# A helical minibinder against a YCII-related domain

The starting design is a helical minibinder of 84 residues. It lays its first two helices, and the loop between them, against a helical stretch of its target, a YCII-related domain-containing protein from leotiomyceta. All structures and outcomes described here come from computation, and none has been measured in an experiment.

Target sequence, possibly one domain of the full protein: MSSAATTPAPAAEKFEWLVVLPDNEGALERRVSVRPKHFEGLKTGLESGFWKMGGAFLSEPPNGDSPLKFQGSCMIALASSKEEVIEVLKKDIYAENDVWDFSKIQIYPFKCAFRKEV

Starting binder sequence: QAFSRRFIRIVIINGRILLRLIRDGEFDEDELANDVAFFINLIRRILRYLAENGDSPEDAEAARRLRRVLRRLEEFIRRFRRRQ

Backbone model:
């Protein structure tokens, strides 16, 4: 039957997931020292649309040329489950180098109301 | 400040990756400039440490690699600041 045979099976539905992932105490120099490799590792997820937003949160707003005081990462991922997002995060160089404190991870399904260009 | 040989290797590797990211143009230059400034400062501190404490051919080779990375990062930051 053409309609039943040509209708794709429902794929696992994807949702946006808001992630707040604090750094371990004392991780600042570790984070920055491997951040280039972290950016390199993000390329596939950026190209595929897995990462919808990403950045670092800080202990204070940027102040001129002063070094940024990183405290963790914040991102939005498009995935079928929380477990899928955690799996991707645990393969990151920041996980391998104990930058992120997974005991403090916060992950929520996220319903975006608006998104504007900066 | 003292730096282990392992940490110095990490800095060399990541400095080279940072240069590749700059060349490829895939990330925001404002974000990369922040990292570049951090690496310039870190590499200068390591080179001072190696000048004062280096005692092996491996340390001399590390210093050469760090100086190459440093020169290229300094070139980037000069160009970036001119466009600002």

At the centre of the site is the target's Pro36, surrounded by the binder's Asn14, Ile17, Leu18 and Leu21 from helix 1 and Phe39 from helix 2. The target has a Phe39 of its own, which meets the binder's Leu21, Phe27 and Leu32. Around this patch, salt bridges join binder Glu31 and Asp35 to target Arg35, binder Arg20 to target Glu40, and binder Asp24 and Glu26 to target Lys43.

Each round makes edits to the template, the best binder so far, and is judged against it.

## Around the target's proline

What happens with Leu18Met in helix 1 and Asp35Lys in helix 2? The pair is predicted to be severely damaging, and the binder can no longer be placed reliably. Leu18 rests on target Pro36 in the template, while Asp35 pairs with target Arg35. A lysine there would face another positive charge, a plausible cause, although the more flexible methionine may also contribute.

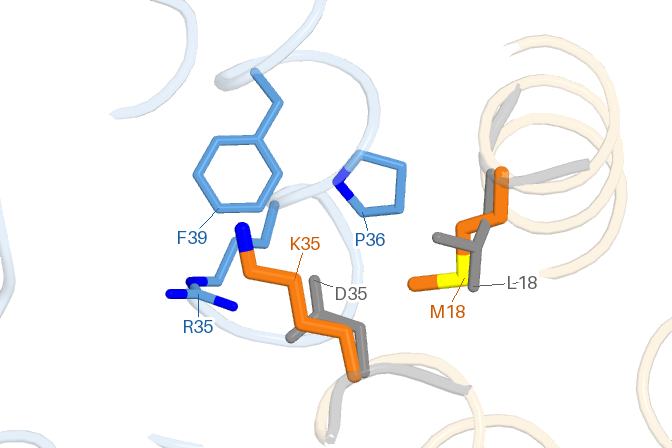
Leu18Met/Asp35Lys is laid onto the template's pose, with old side chains in gray, new ones in orange, and target Arg35, Pro36 and Phe39 in blue. Only one of the repeated predictions is pictured each time, with dashes for its possible hydrogen bonds; some don't hold up in repeat predictions, and the text doesn't count them.

How does Ile17Tyr/Arg45His fare? It is predicted to be very damaging. Tyrosine reaches the same target residues as isoleucine, Pro36, Lys37 and Glu40, and the histidine in helix 2 gives up only a glancing touch on target Glu29. These contacts do not explain so large a loss.

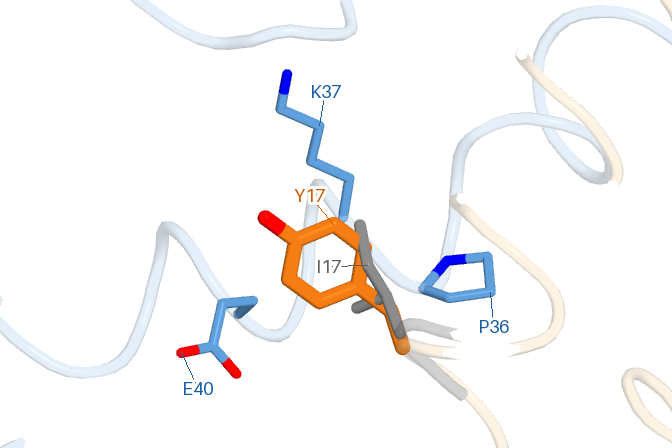
Ile17Tyr is shown beside target Pro36, Lys37 and Glu40.

And Ile17Leu/Leu21Ile/Asp35Met/Phe38Tyr, spread over both helices? This set is predicted to be damaging. Leu17 loses target Glu40, and Ile21 loses target Phe39. Met35 lies along target Arg35, Pro36 and Phe39 but cannot form the salt bridge. Tyr38 stays on target Val32, and binder Asn34 gains a hydrogen bond to target Arg35. The new contacts apparently fail to repay those lost, so the starting design remains the template.

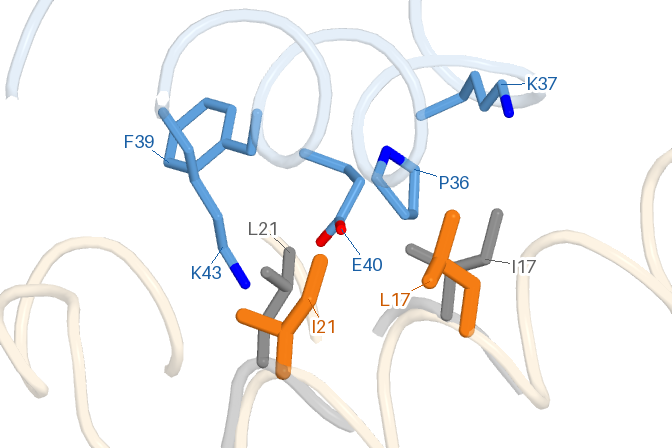
Ile17Leu/Leu21Ile appears with target Pro36, Lys37, Phe39, Glu40 and Lys43.

## The loop and the charged rim

What about Glu26Ile in the loop, together with Phe38Tyr? The combination is predicted to be advantageous. Glu26 forms a salt bridge with target Lys43 but also lies near the negative charge of target Glu47. Isoleucine still leans on that lysine and carries no charge, which may relieve a repulsion. Tyr38 covers target Val32 as phenylalanine does. Neither edit can take the credit alone, and both enter the template.

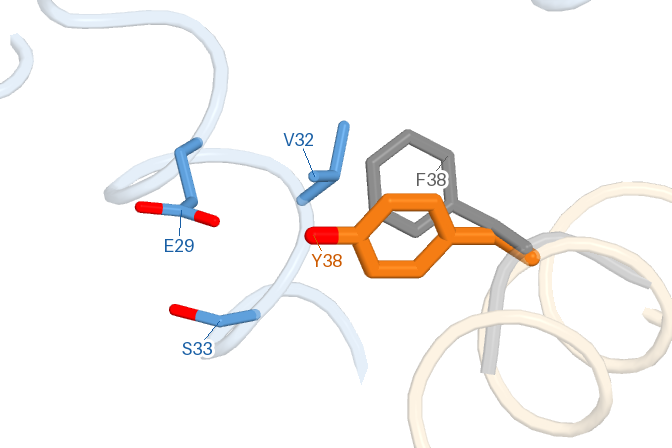
Phe38Tyr is drawn with target Glu29, Val32 and Ser33.

What follows from Phe7Arg/Ile13Glu/Arg20Lys/Asp35Ser? These edits are predicted to be tolerated, with no real gain, and are not kept. Arg7 exchanges the ring's contact with target Glu29 and Ser33 for a salt bridge to that glutamate. Glu13, at a previously idle position, pairs with target Lys37. Lys20 holds on to target Glu40 but approaches the like charge of target Lys43, and Ser35 offers target Arg35 a hydrogen bond in place of a salt bridge. Gains and losses may cancel.

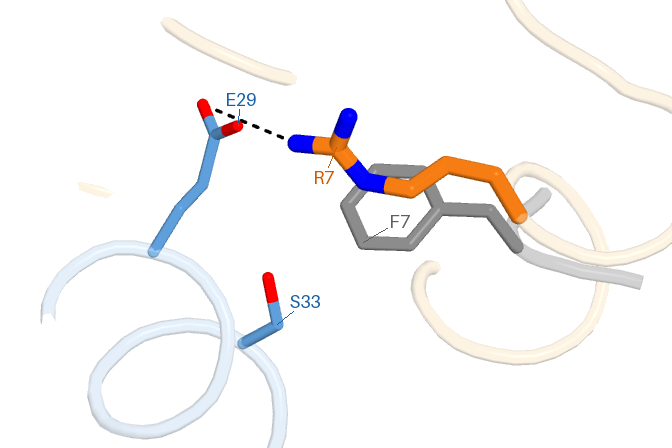
Phe7Arg is shown with target Glu29 and Ser33.

Where does Ile17Arg/Leu21Glu/Asp24Asn/Glu31Phe lead? The result is predicted to be severely damaging, with no dependable bound arrangement. Charges replace the nonpolar side chains of Ile17 and Leu21 over target Pro36, while the acids that pair with target Lys43 and Arg35 disappear. Burying charge is costly, as is removing salt bridges, and either could be responsible.

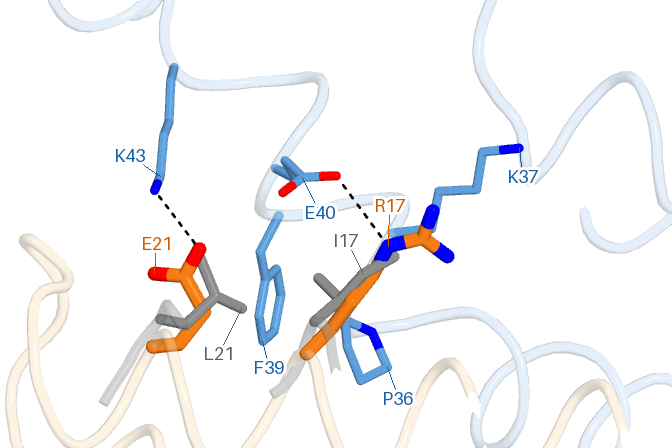
Ile17Arg/Leu21Glu appears with target Pro36, Lys37, Phe39, Glu40 and Lys43.

## Helix 1 along the target's backbone

What do two glutamines, Ile10Gln/Asn14Gln, do? They are predicted to be tolerated, leaving matters about level and the template unchanged. Gln10 drops a faint contact with target Ser33 and Val34. Gln14 preserves the asparagine's hydrogen bond to the backbone of target Lys37, stays against target Val34 and Pro36, and also reaches Ser33. Binder Phe7 leaves that serine, while binder Tyr38 picks it up and hydrogen bonds to target Glu29.

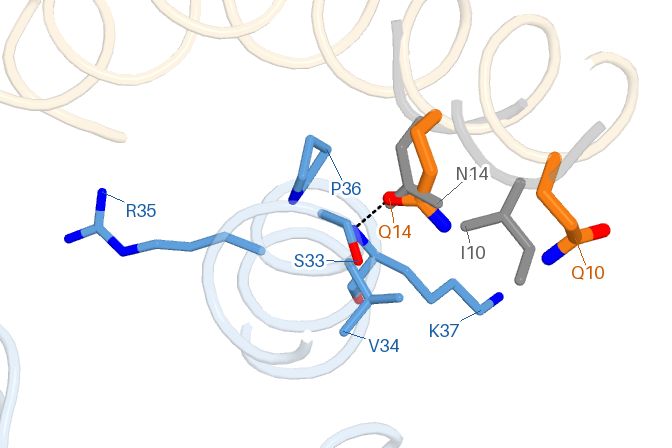
Ile10Gln/Asn14Gln is drawn beside target residues Ser33 through Lys37.

Suppose Asn14Gln comes with Leu32Tyr in helix 2? This pairing is predicted to be damaging. Gln14 keeps the asparagine's contacts, and binder Tyr38 again replaces Phe7 on target Ser33. Tyr32, however, loses the leucine's hold on target Phe39. Since Gln14 is tolerated in the previous round, the tyrosine at 32 is the likelier cause.

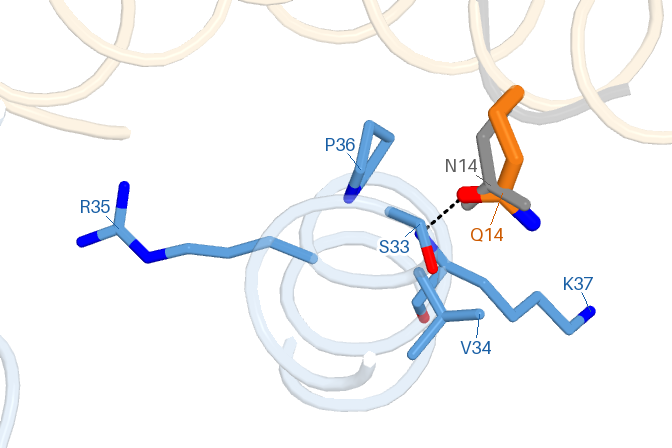
Asn14Gln is shown with target residues Ser33 through Lys37.

How does the template take Leu18Phe/Arg20Met? The edits are predicted to be highly damaging, and no trustworthy pose emerges. Methionine cannot replace the arginine's salt bridge to target Glu40, and a phenyl ring may fit poorly where leucine meets target Pro36. The round cannot separate these effects.

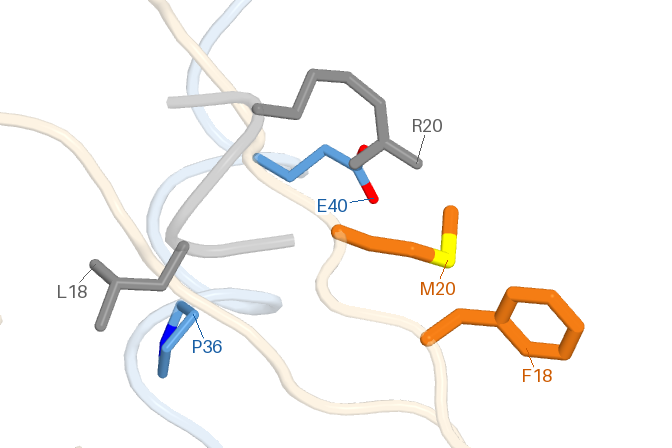
Leu18Phe/Arg20Met is laid onto the template's pose beside target Pro36 and Glu40.

## The aromatic side chains of the loop and helix 2

What comes of Asn14Val/Ile26Trp/Tyr38Met/Phe39Gln? Together they are predicted to be very damaging. Trp26 extends from target Lys43 to Leu46 and Glu47, and Met38 retains target Val32. But Val14 touches only target Pro36, with no backbone hydrogen bond, and Gln39 loses the ring's contacts with target Ser33 and Pro36. Binder Phe7 also leaves that serine. Extra contact at the edge seems unable to offset losses at the centre.

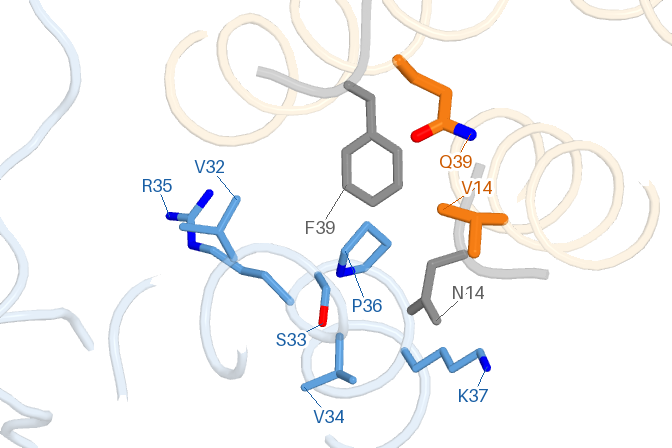
Asn14Val/Phe39Gln appears with target residues Val32 through Lys37.

And if two phenylalanines change, as in Phe7Thr/Phe39His? That is predicted to be severely damaging. Thr7 lets go of target Glu29 and Ser33, and His39 of target Ser33 and Pro36. The binder shifts, so that its Asn14 loses target Val34 and the backbone hydrogen bond, and its Leu21 comes off the proline. One or both of the original rings may therefore help seat helix 1.

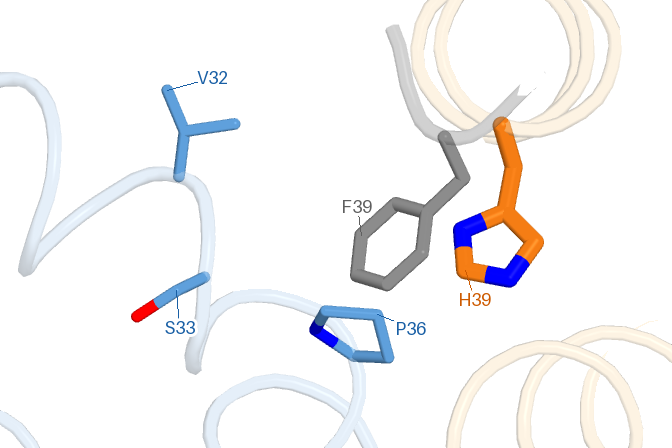
Phe39His is drawn with target Val32, Ser33 and Pro36.

What should we expect from Ile17His/Phe39Leu? It is predicted to be strongly damaging, leaving the binder's placement uncertain. Both original side chains lie against target Pro36, and Ile17 also meets target Lys37 and Glu40. A more polar histidine and a smaller leucine may enclose the proline less well.

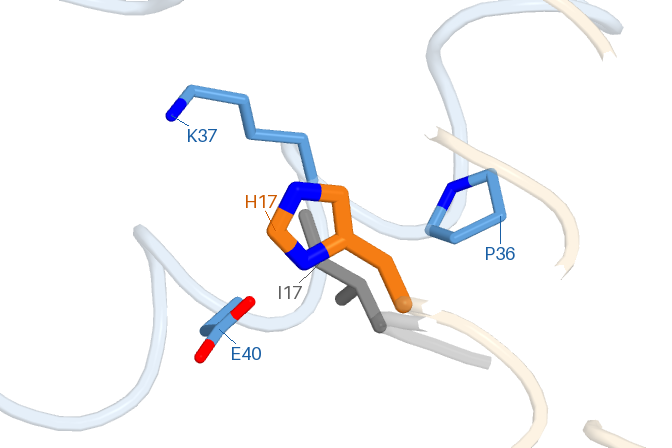
Ile17His is shown with target Pro36, Lys37 and Glu40.

How about Gly15Ser/Asn34His/Phe39Leu/Arg68Glu? This too is predicted to be very damaging. Binder positions 15 and 68 make no lasting target contact before or after. His34 keeps target Leu68, adds target Asp65 and hydrogen bonds to the backbone of target Ser66, while binder Arg81 gains a salt bridge to that aspartate. Yet Leu39 only grazes target Pro36. The loss of the binder's Phe39 is common to this round and the previous three, which implicates it without isolating it.

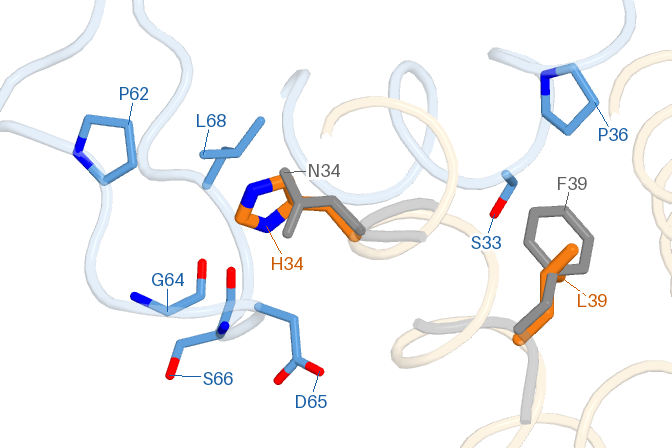
Asn34His/Phe39Leu appears with target Ser33, Pro36 and nearby residues including Asp65, Ser66 and Leu68.

What is the effect of smaller nonpolar side chains, Leu18Val/Phe27Leu? They are predicted to be highly damaging. Val18 still touches target Pro36. In the loop, Leu27 keeps target Phe39 but no longer reaches target Leu46, and binder Leu32 also parts from target Phe39. This patch appears to need side chains of sufficient size as well as nonpolar character.

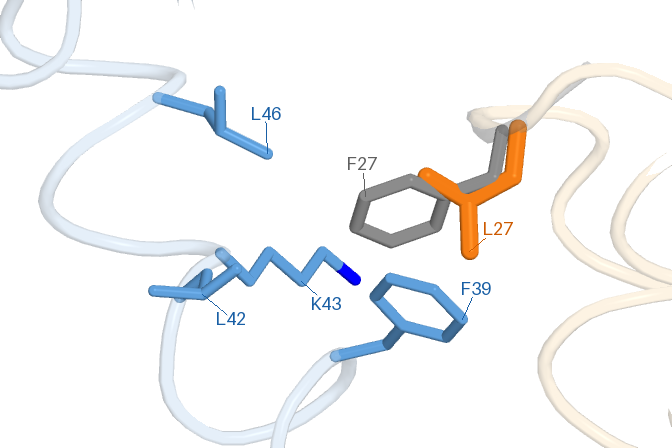
Phe27Leu is drawn with target Phe39, Leu42, Lys43 and Leu46.

What if a ring moves one turn along helix 2, through Asp35Trp/Phe39Ser? The move is predicted to be severely damaging, and the model finds no convincing way to seat the binder. The salt bridge from position 35 to target Arg35 is removed along with the ring on target Ser33 and Pro36. Tryptophan apparently cannot make up for them.

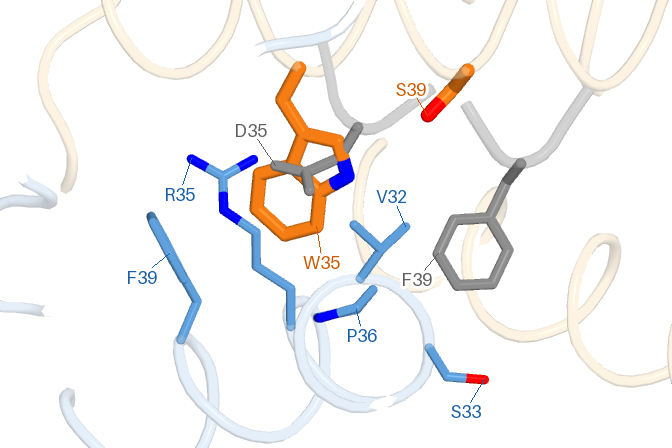
Asp35Trp/Phe39Ser is shown with target Val32, Ser33, Arg35, Pro36 and Phe39.

## The polar side chains of both helices

How does Asn14Ser/Glu31Tyr turn out? It is predicted to be very damaging. The shorter Ser14 remains on target Pro36 but hydrogen bonds to the target's backbone at Ser33 instead of Lys37. Tyr31 merely brushes target Arg35, whereas glutamate pairs with it and touches target Phe39. New contacts from binder Gln1, Ile13 and Phe39 to target Glu29, Lys37 and Val32, respectively, do not seem to compensate.

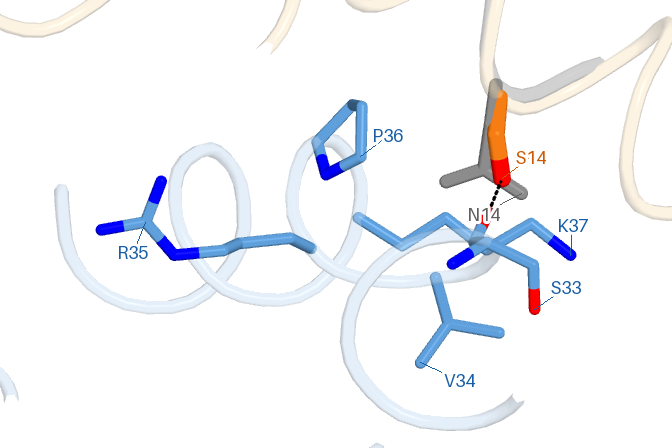
Asn14Ser appears beside target residues Ser33 through Lys37.

What do Phe7Arg/Ile13Glu/Asn14Gln/Asn34His do together? They are predicted to be advantageous, and all four join the template. Arg7 trades the ring's contacts for a salt bridge to target Glu29, and Glu13 just skims target Lys37. Gln14 preserves the backbone hydrogen bond, and His34 stays on target Leu68. Binder Tyr38 now settles against target Glu29 and Ser33, hydrogen bonding to the glutamate. The gain may come from this polar cluster forming while the centre stays intact, but no single edit can be credited.

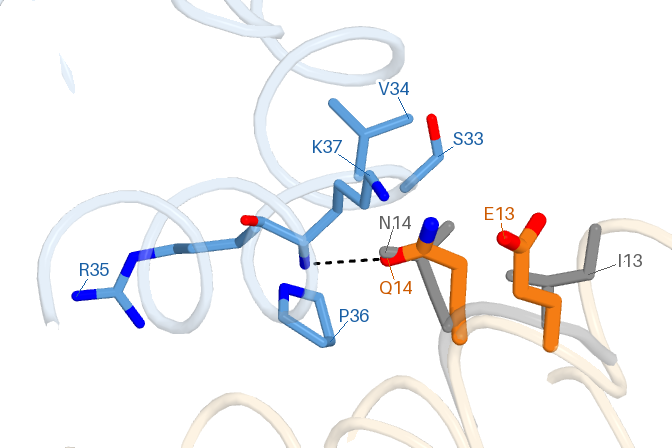
Ile13Glu/Asn14Gln is drawn with target residues Ser33 through Lys37.

What does Arg20Lys/Glu75Ala bring? It is predicted to be tolerated but about neutral, and is not kept. Lys20 loses the salt bridge to target Glu40 and sits near target Lys43, while position 75 in helix 3 stays out of the interface. The contacts alone would suggest a loss, so this salt bridge may contribute little.

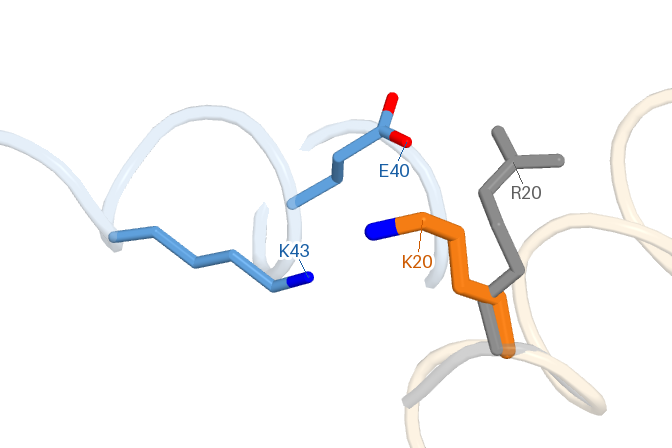
Arg20Lys is shown with target Glu40 and Lys43.

## The whole interface

The best design carries Phe7Arg/Ile13Glu/Asn14Gln/Glu26Ile/Asn34His/Phe38Tyr. Relative to the start, these edits are predicted to be strongly advantageous, and the interface is modelled with confidence.

Final binder sequence: QAFSRRRIRIVIEQGRILLRLIRDGIFDEDELAHDVAYFINLIRRILRYLAENGDSPEDAEAARRLRRVLRRLEEFIRRFRRRQ

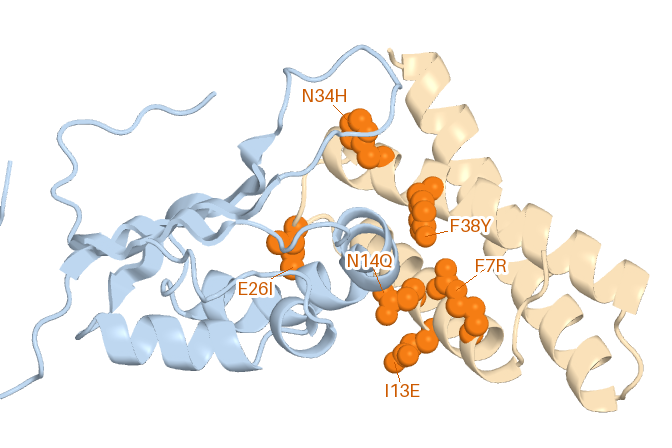
The final complex shows the target in pale blue and the binder in pale orange, with side chains that differ from the start as orange spheres.

What, then, does this target want? The predictions favor a closely fitted nonpolar centre, with binder Ile17, Leu18, Leu21 and Phe39 around target Pro36, and binder Phe27 and Leu32 against target Phe39. They favor an amide, asparagine or glutamine, at binder position 14 for the backbone of target Lys37, and acids at binder positions 31 and 35 for target Arg35. At the rim, the favored design offers Arg7 and Tyr38 to target Glu29, and Asp24 and an uncharged Ile26 to target Lys43.

Because the edits come in groups, each preference is an inference. The predictions argue most consistently against replacing the binder's Phe39, Ile17 or Leu18, even with other nonpolar residues. They also discourage placing charges over the proline, facing target Arg35 with a positive charge, or giving up central contacts for new ones at the edge.